Interviewer: The target is a DUF3515 domain-containing protein from Wenjunlia vitaminophila: MLCAVAAPALAGCFPTALEVQPPSPQGPAAELCRALHVALPKTVDGDRARDVEPDSPYTAAWGDPAVVLRCGTELPPVLDPYGDAYDPTTEAVGVEGVDWLPEQEADGVRFTTVGRRALVQVWVPKPPGAEVTAPLVDLATAVRRTVPTRL

Our starting minibinder has 85 residues: QEGRIKRQPVYFIFVRSNPDPKKVFEEMEKYIDKLIKKGVPLEEAERRIKKKMEKKKEEYPGIDVETMEELKPLMLFLLRKLHNQ

Here is the predicted structure of the unmutated complex.
Amino acid sequence: MLCAVAAPALAGCFPTALEVQPPSPQGPAAELCRALHVALPKTVDGDRARDVEPDSPYTAAWGDPAVVLRCGTELPPVLDPYGDAYDPTTEAVGVEGVDWLPEQEADGVRFTTVGRRALVQVWVPKPPGAEVTAPLVDLATAVRRTVPTRL
Amino acid sequence: QEGRIKRQPVYFIFVRSNPDPKKVFEEMEKYIDKLIKKGVPLEEAERRIKKKMEKKKEEYPGIDVETMEELKPLMLFLLRKLHNQ
Repeated sequence: MLCAVAAPALAGCFPTALEVQPPSPQGPAAELCRALHVALPKTVDGDRARDVEPDSPYTAAWGDPAVVLRCGTELPPVLDPYGDAYDPTTEAVGVEGVDWLPEQEADGVRFTTVGRRALVQVWVPKPPGAEVTAPLVDLATAVRRTVPTRL
Repeated sequence: QEGRIKRQPVYFIFVRSNPDPKKVFEEMEKYIDKLIKKGVPLEEAERRIKKKMEKKKEEYPGIDVETMEELKPLMLFLLRKLHNQ
């Protein structure tokens, strides 16, 4: 949708929707992910929520560069007990009562929940050594309240 | 309200929150140590672990099937890791 006031406020008028391919959770995981979506905070790590395309109950984003949440994602290979990469000794990070598997990339860290009934993945676009877990602090309450632990 | 950051192996998260899966894990660890001390070859040790896990299903009927099916590959992974050392 084009903004009718393009001339005077171009710099701040038209935030670009972020393209995020939504996961396709099924059954109970889908219900948990929809509940999580409703519980998500408006602000994460000091940044406001932003529009995501396509609109989905399984995605959300905050700020620029964006923190991106995807709920109902695939199992990380190191956590798949039937895969060649399985390694349950890999380190997880607990933040405010939610445990995450970190997967380091060149321009950010992907965190996936460990031991919960849905796989919630959060992309944090920060370099190594930054406070990469700060967004997870703000997401912890929503995850705890809507996505119970498996055990 | 500052977040508390904890770092620990994934397998510990899996077993820490329920006394019965934790008990099975601890009993199977002891059994793995026994097999290694006896010098049981890896292939036979794996077979014995699988058989013992089936008996644990009967000893702990309150543990759900999904949890027991997750414990088995964990115990096999730990056996292989310890046997290689």

Where do they meet?

Designer: The binder's first strand pairs with target A92 and G94. Its first and fourth helices gather around the target loop carrying P88 and T89, while salt bridges reach target E91, D99 and R150. Structures and binding effects alike are computed rather than measured, so they may be mistaken.

Interviewer: Call the best design so far the template. Does P73H cost us any predicted binding?

Designer: No, it gains some. In the fourth helix, proline rests against target P81. Histidine also hydrogen-bonds to that residue's backbone and reaches target Y82 and Y86, which probably suit its polar, aromatic ring. Binder K81 gains a hydrogen bond to target T89. This becomes the template.

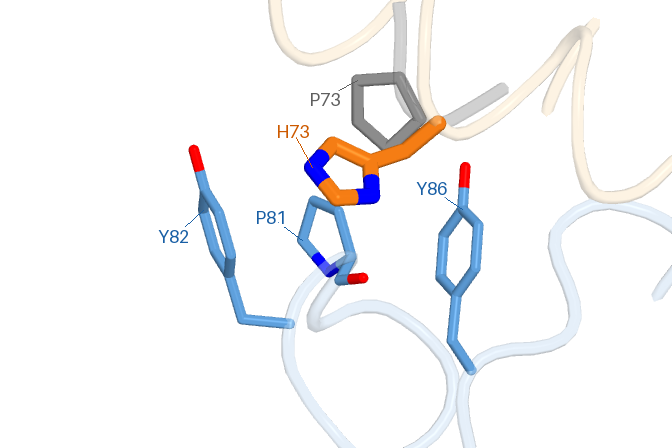
P73H beside target P81, Y82 and Y86, with the old side chain gray, the new one orange and target residues blue. Each close-up shows one of several predicted models, with close polar atoms joined by dashes; the discussion ignores those that don't recur across predictions.

Interviewer: What does E69A+F77V do to the strength of the complex?

Designer: It is predicted to weaken it greatly. In the template's fourth helix, E69 grazes target Y82 and F77 covers target Y86 through T89. The variant cannot be placed reliably; losing the ring may contribute.

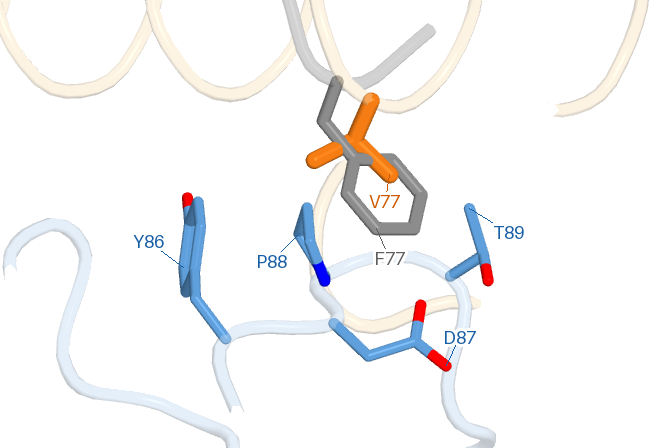
F77V with target Y86, D87, P88 and T89.

Interviewer: How does E69Q+F77Y compare with the template?

Designer: It is expected to underperform. Q69 still grazes target Y82. Y77 hydrogen-bonds to target D87 but leaves T89, which also loses its bond to binder K81. Either mutation could be responsible.

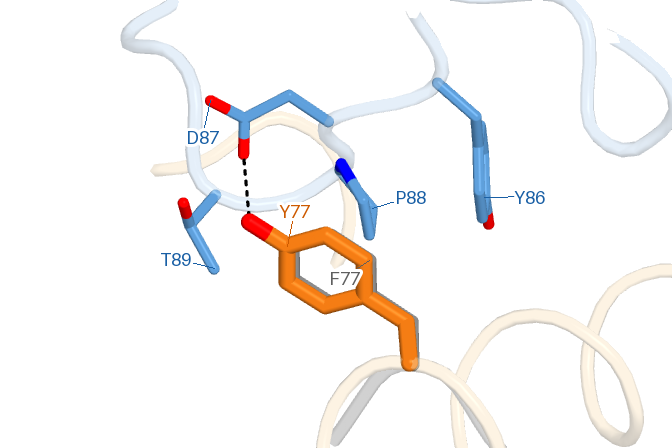
F77Y with target Y86, D87, P88 and T89.

Interviewer: Does the K6L+E70D variant bind more tightly?

Designer: No, modelled binding is weaker. Strand position 6 keeps its backbone bond to target G94, and fourth-helix position 70 its salt bridge to target R150. Binder K81's hydrogen bond disappears, though the cause is unclear.

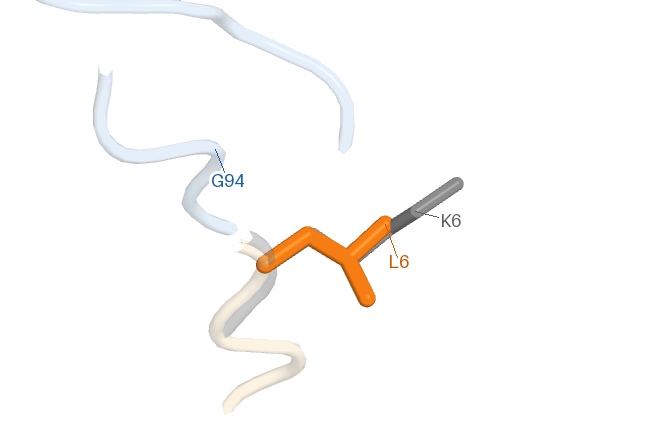
K6L with target G94.

Interviewer: Is complex formation favoured or disfavoured by P9V?

Designer: Strongly disfavoured, the prediction says. Binder P9 rests on target T89, just where the strand gives way to the first helix. With valine no dependable arrangement emerges, so proline's rigid ring may shape that junction.

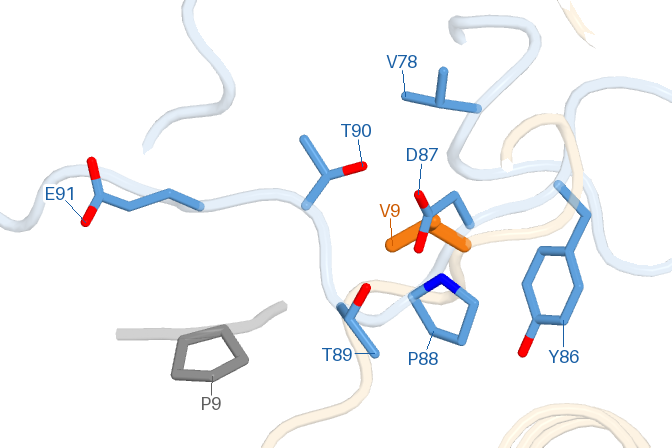
P9V laid onto the template's pose, with target P88, T89 and T90.

Interviewer: With E69L, would the binder hold on more firmly?

Designer: Less firmly, by prediction. Leucine skims target Y82 as glutamate does, and binder N18 gains contact with target L151. These contacts don't explain the decline.

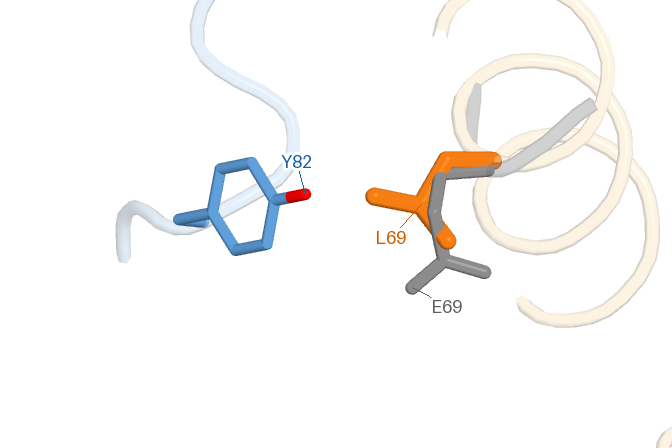
E69L with target Y82.

Interviewer: Does R7S+E70W cost us anything?

Designer: Yes, predicted binding falls. On the strand, serine replaces arginine's packing and salt bridge to target E91 with a hydrogen bond. Tryptophan gives up the bridge to target R150 and merely brushes Y86. Losing both charge pairs plausibly hurts.

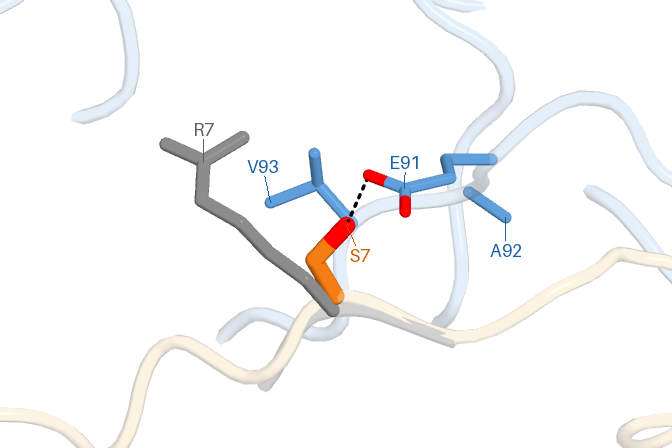
R7S with target E91, A92 and V93.

Interviewer: What does E70D alone do to the complex?

Designer: It weakens it in the model. The bridge to target R150 survives and binder H73 gains a bond to target Y82, but binder V10 and K81 lose contacts with target V114 and T89, respectively. Perhaps the shorter acid shifts the fit.

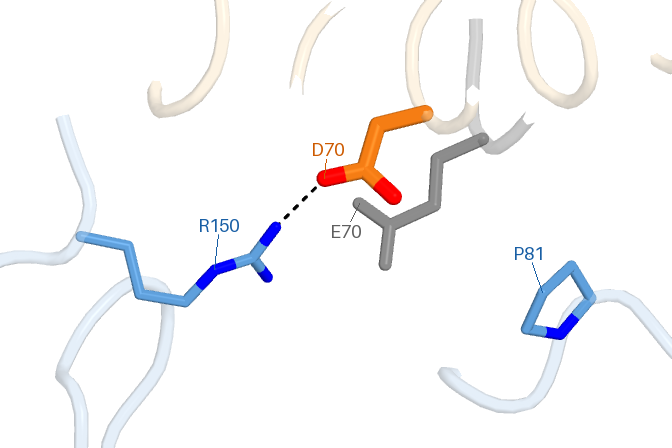
E70D with target P81 and R150.

Interviewer: Evaluate Q8L+V10R against the template.

Designer: It is expected to fall far short. Template Q8 pairs with target A92, while V10, starting the first helix, bonds to the backbone of target P88 and T90 and nestles against L79 and V114. The variant has no clear placement; a long, charged arginine probably suits that greasy spot poorly.

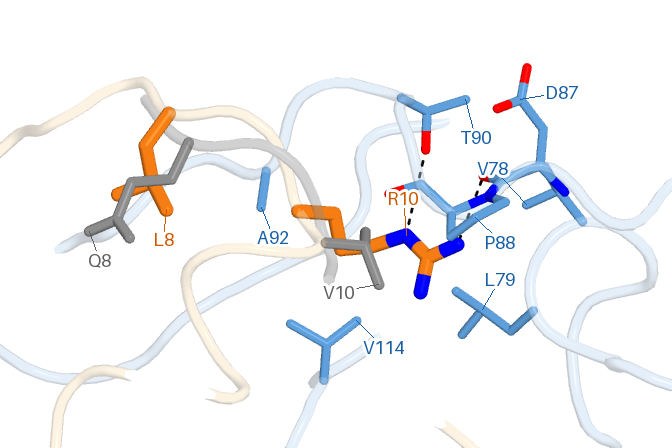
Q8L+V10R with target L79, P88, T90, A92 and V114.

Interviewer: Does E69F bind more tightly?

Designer: No, computed binding is weaker. Phenylalanine turns a glancing contact with target Y82 into packing, but binder H73 loses its own packing there, and binder K81 its hydrogen bond. The rings may compete, though that wouldn't explain E69L.

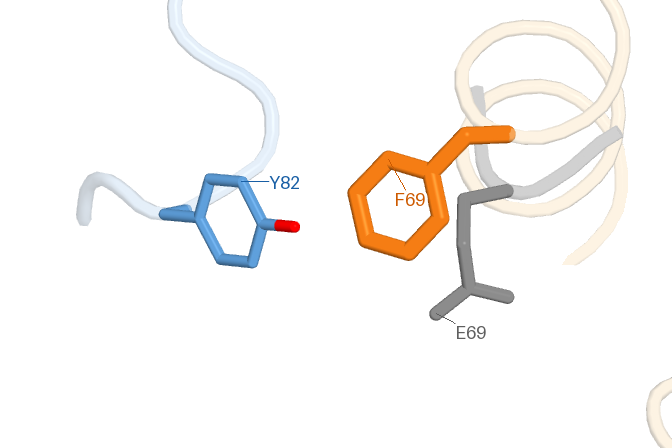
E69F with target Y82.

Interviewer: Does P9V+L78V favour complex formation?

Designer: It is predicted to disfavour it heavily, leaving the binding geometry uncertain. Binder L78, in the fourth helix, only skims target T89, and replacing P9 with valine is very costly even alone.

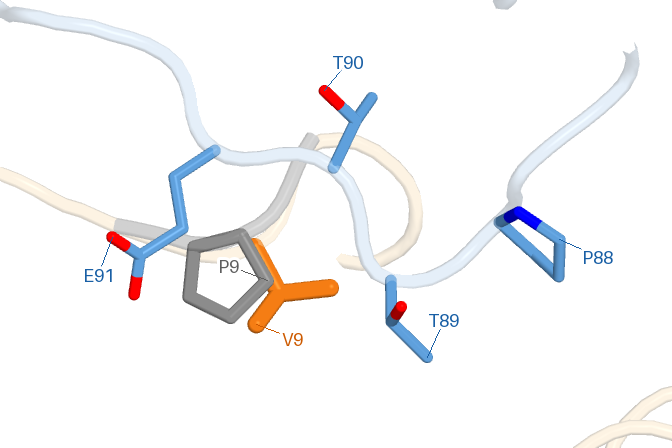
P9V with target P88, T89, T90 and E91.

Interviewer: Would R7L+L78R give a firmer hold?

Designer: No, a much looser predicted hold, with no trustworthy placement. Leucine cannot keep R7's salt bridge to target E91, and arginine at 78 brings charge where leucine may support the binder's fold. Their effects can't be separated.

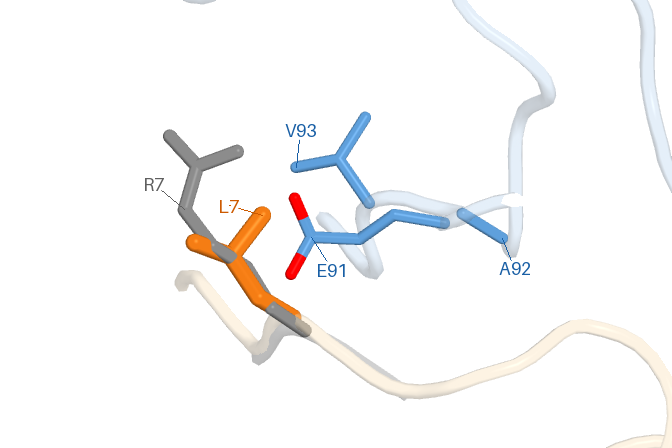
R7L with target E91, A92 and V93.

Interviewer: Is there a cost to R4S+F77V?

Designer: Yes, modelled binding drops. Loop position 4 stays at the fringe of target G94 through E96. V77 keeps target Y86 and P88 but loses D87 and T89, suggesting valine is too small to span that loop.

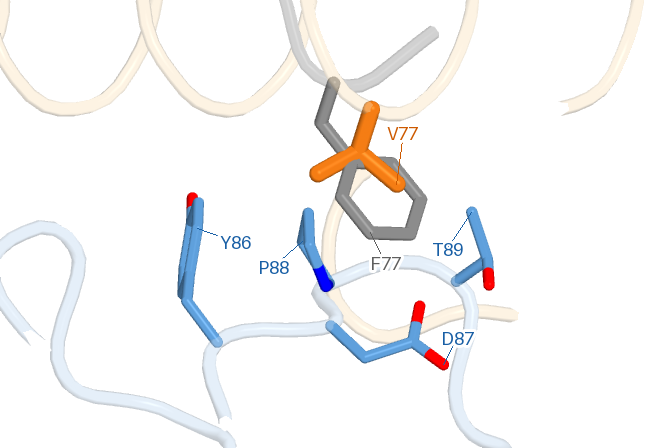
F77V with target Y86, D87, P88 and T89.

Interviewer: What does P9I+R16E do to the complex's strength?

Designer: It weakens it sharply in the prediction, and no reliable structure results. The proline against target T89 goes, and first-helix R16, which bridges to target D99 in the starting design, becomes a potentially repelling acid. Both could hurt.

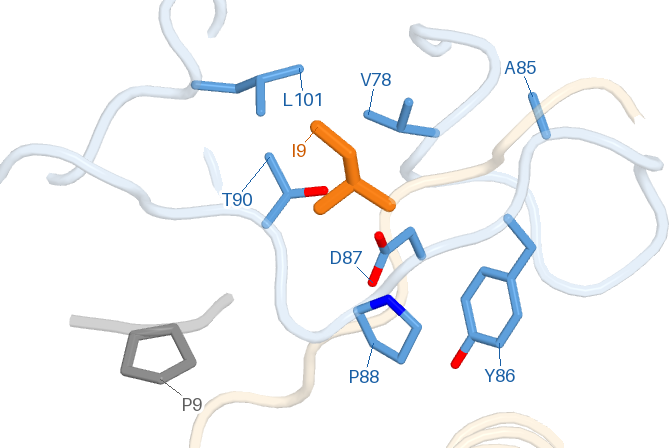
P9I laid onto the template's pose, with target Y86, D87, P88 and T90.

Interviewer: How does V10A+S17Q measure up?

Designer: It is expected to outperform the template, and replaces it. Alanine sheds valine's packing yet keeps the backbone bonds to target P88 and T90. First-helix position 17 moves its light contacts from target R150 and L151 to G115 and T149. Neither change clearly explains the gain.

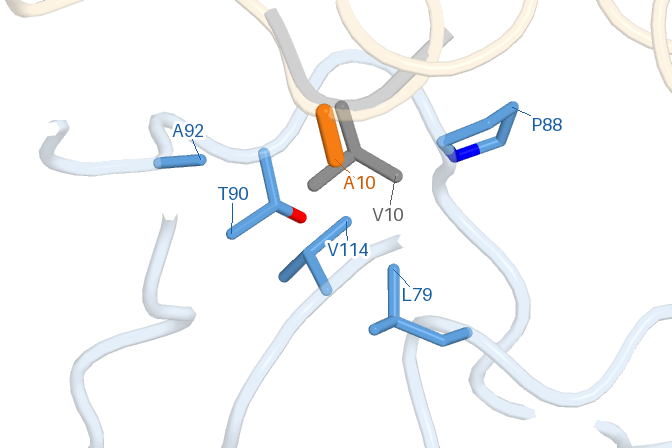
V10A with target L79, P88, T90 and V114.

Interviewer: Does L74V+F77D bind more tightly than this template?

Designer: No, predicted binding is far weaker, without a convincing placement. Binder L74 and F77 both cover target P88. Shrinking them removes hydrophobic surface, and aspartate may also repel target D87.

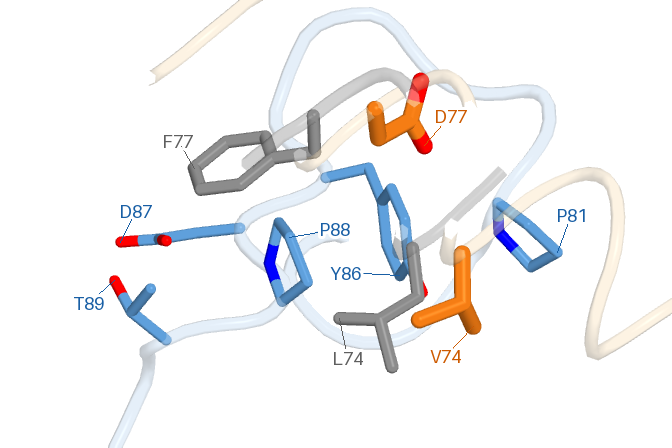
L74V+F77D with target Y86, D87, P88 and T89.

Interviewer: Is the complex favoured or disfavoured by Q8L+P21L?

Designer: Strongly favoured in the model, making this the template. L8 keeps the backbone bond to target A92, and second-helix position 21 still grazes target L151. Elsewhere, binder R16 regains its bridge to target D99, binder Q17 bonds to target L151's backbone, and binder E70 meets target P81, though binder H73 leaves target Y86. The benefit may be indirect, and neither mutation can take sole credit. It does suggest V10R drives the loss in Q8L+V10R.

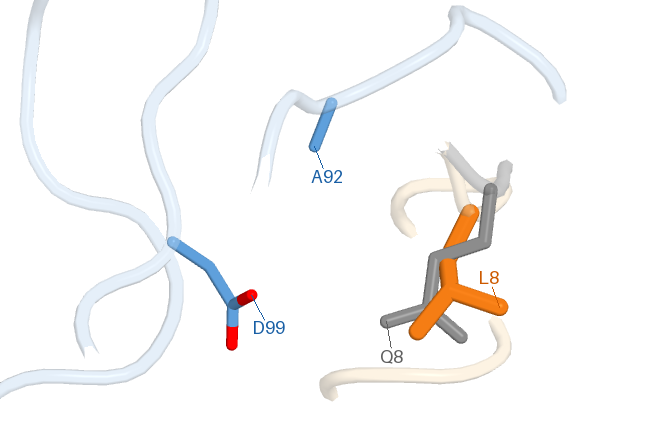
Q8L with target A92 and D99.

Interviewer: Would I5F+K6Y hold on more firmly?

Designer: About as firmly, by prediction, so the template stays. On the strand, F5 settles against target V95 and T133, which isoleucine only brushes. Y6 keeps its backbone bond, adding packing against target G94 and a hydrogen bond to D99. Extra contacts bring no evident advantage.

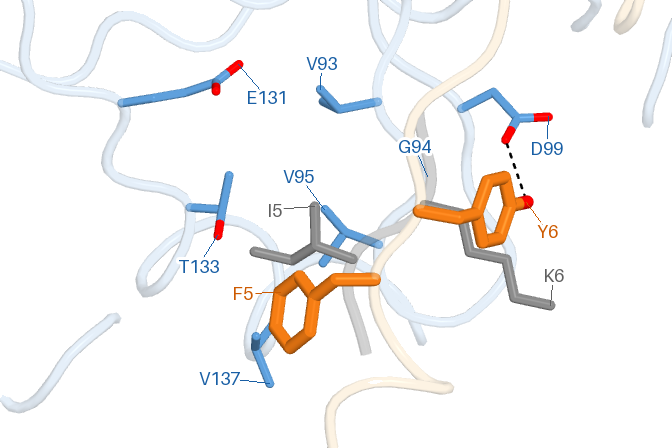
I5F+K6Y with target G94, V95, D99 and T133.

Interviewer: Does I5F+F14Q cost us binding?

Designer: Yes, a loss is predicted. F5 again meets target V95 and T133, but first-helix position 14 loses its packing against target R150, and binder R7 lets go of target E91. Since I5F is tolerated alongside K6Y, F14Q is the likelier cause.

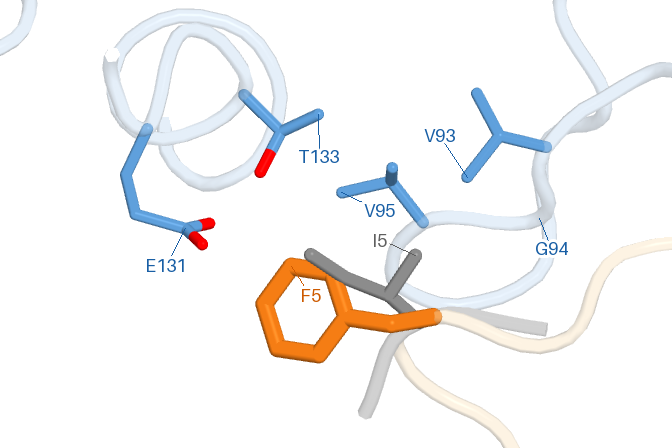
I5F with target V93, G94, V95 and T133.

Interviewer: Which design comes out best overall?

Designer: The one carrying Q8L+V10A+S17Q+P21L+P73H, predicted to bind far better than the start, with a confidently modelled interface: QEGRIKRLPAYFIFVRQNPDLKKVFEEMEKYIDKLIKKGVPLEEAERRIKKKMEKKKEEYPGIDVETMEELKHLMLFLLRKLHNQ

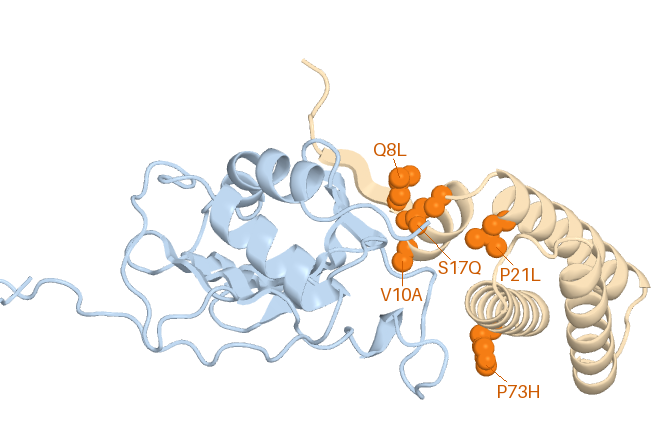
The final complex, with the target pale blue, the binder pale orange and side chains that differ from the start as orange spheres.

Interviewer: So what does this target want from a binder?

Designer: The predictions favour backbone pairing from binder positions 6 and 8 to target G94 and A92, then proline at 9, then a helix whose opening backbone bonds to target P88 and T90. Small alanine suffices at 10.

They favour hydrophobic cover over target P88 from binder Y11, L74 and F77, and histidine at 73 against target P81 and Y82. Binder R7, R16 and E70 supply opposite charges for target E91, D99 and R150, with binder F14's ring also against that arginine. Binder A10 with Q17, and L8 with L21, are supported only as pairs.

They argue against replacing binder P9, shortening E70, or putting leucine or phenylalanine at 69. With less certainty, because the mutations come paired, they also discourage a bulky charge at 10 and giving up R7, F14 or F77.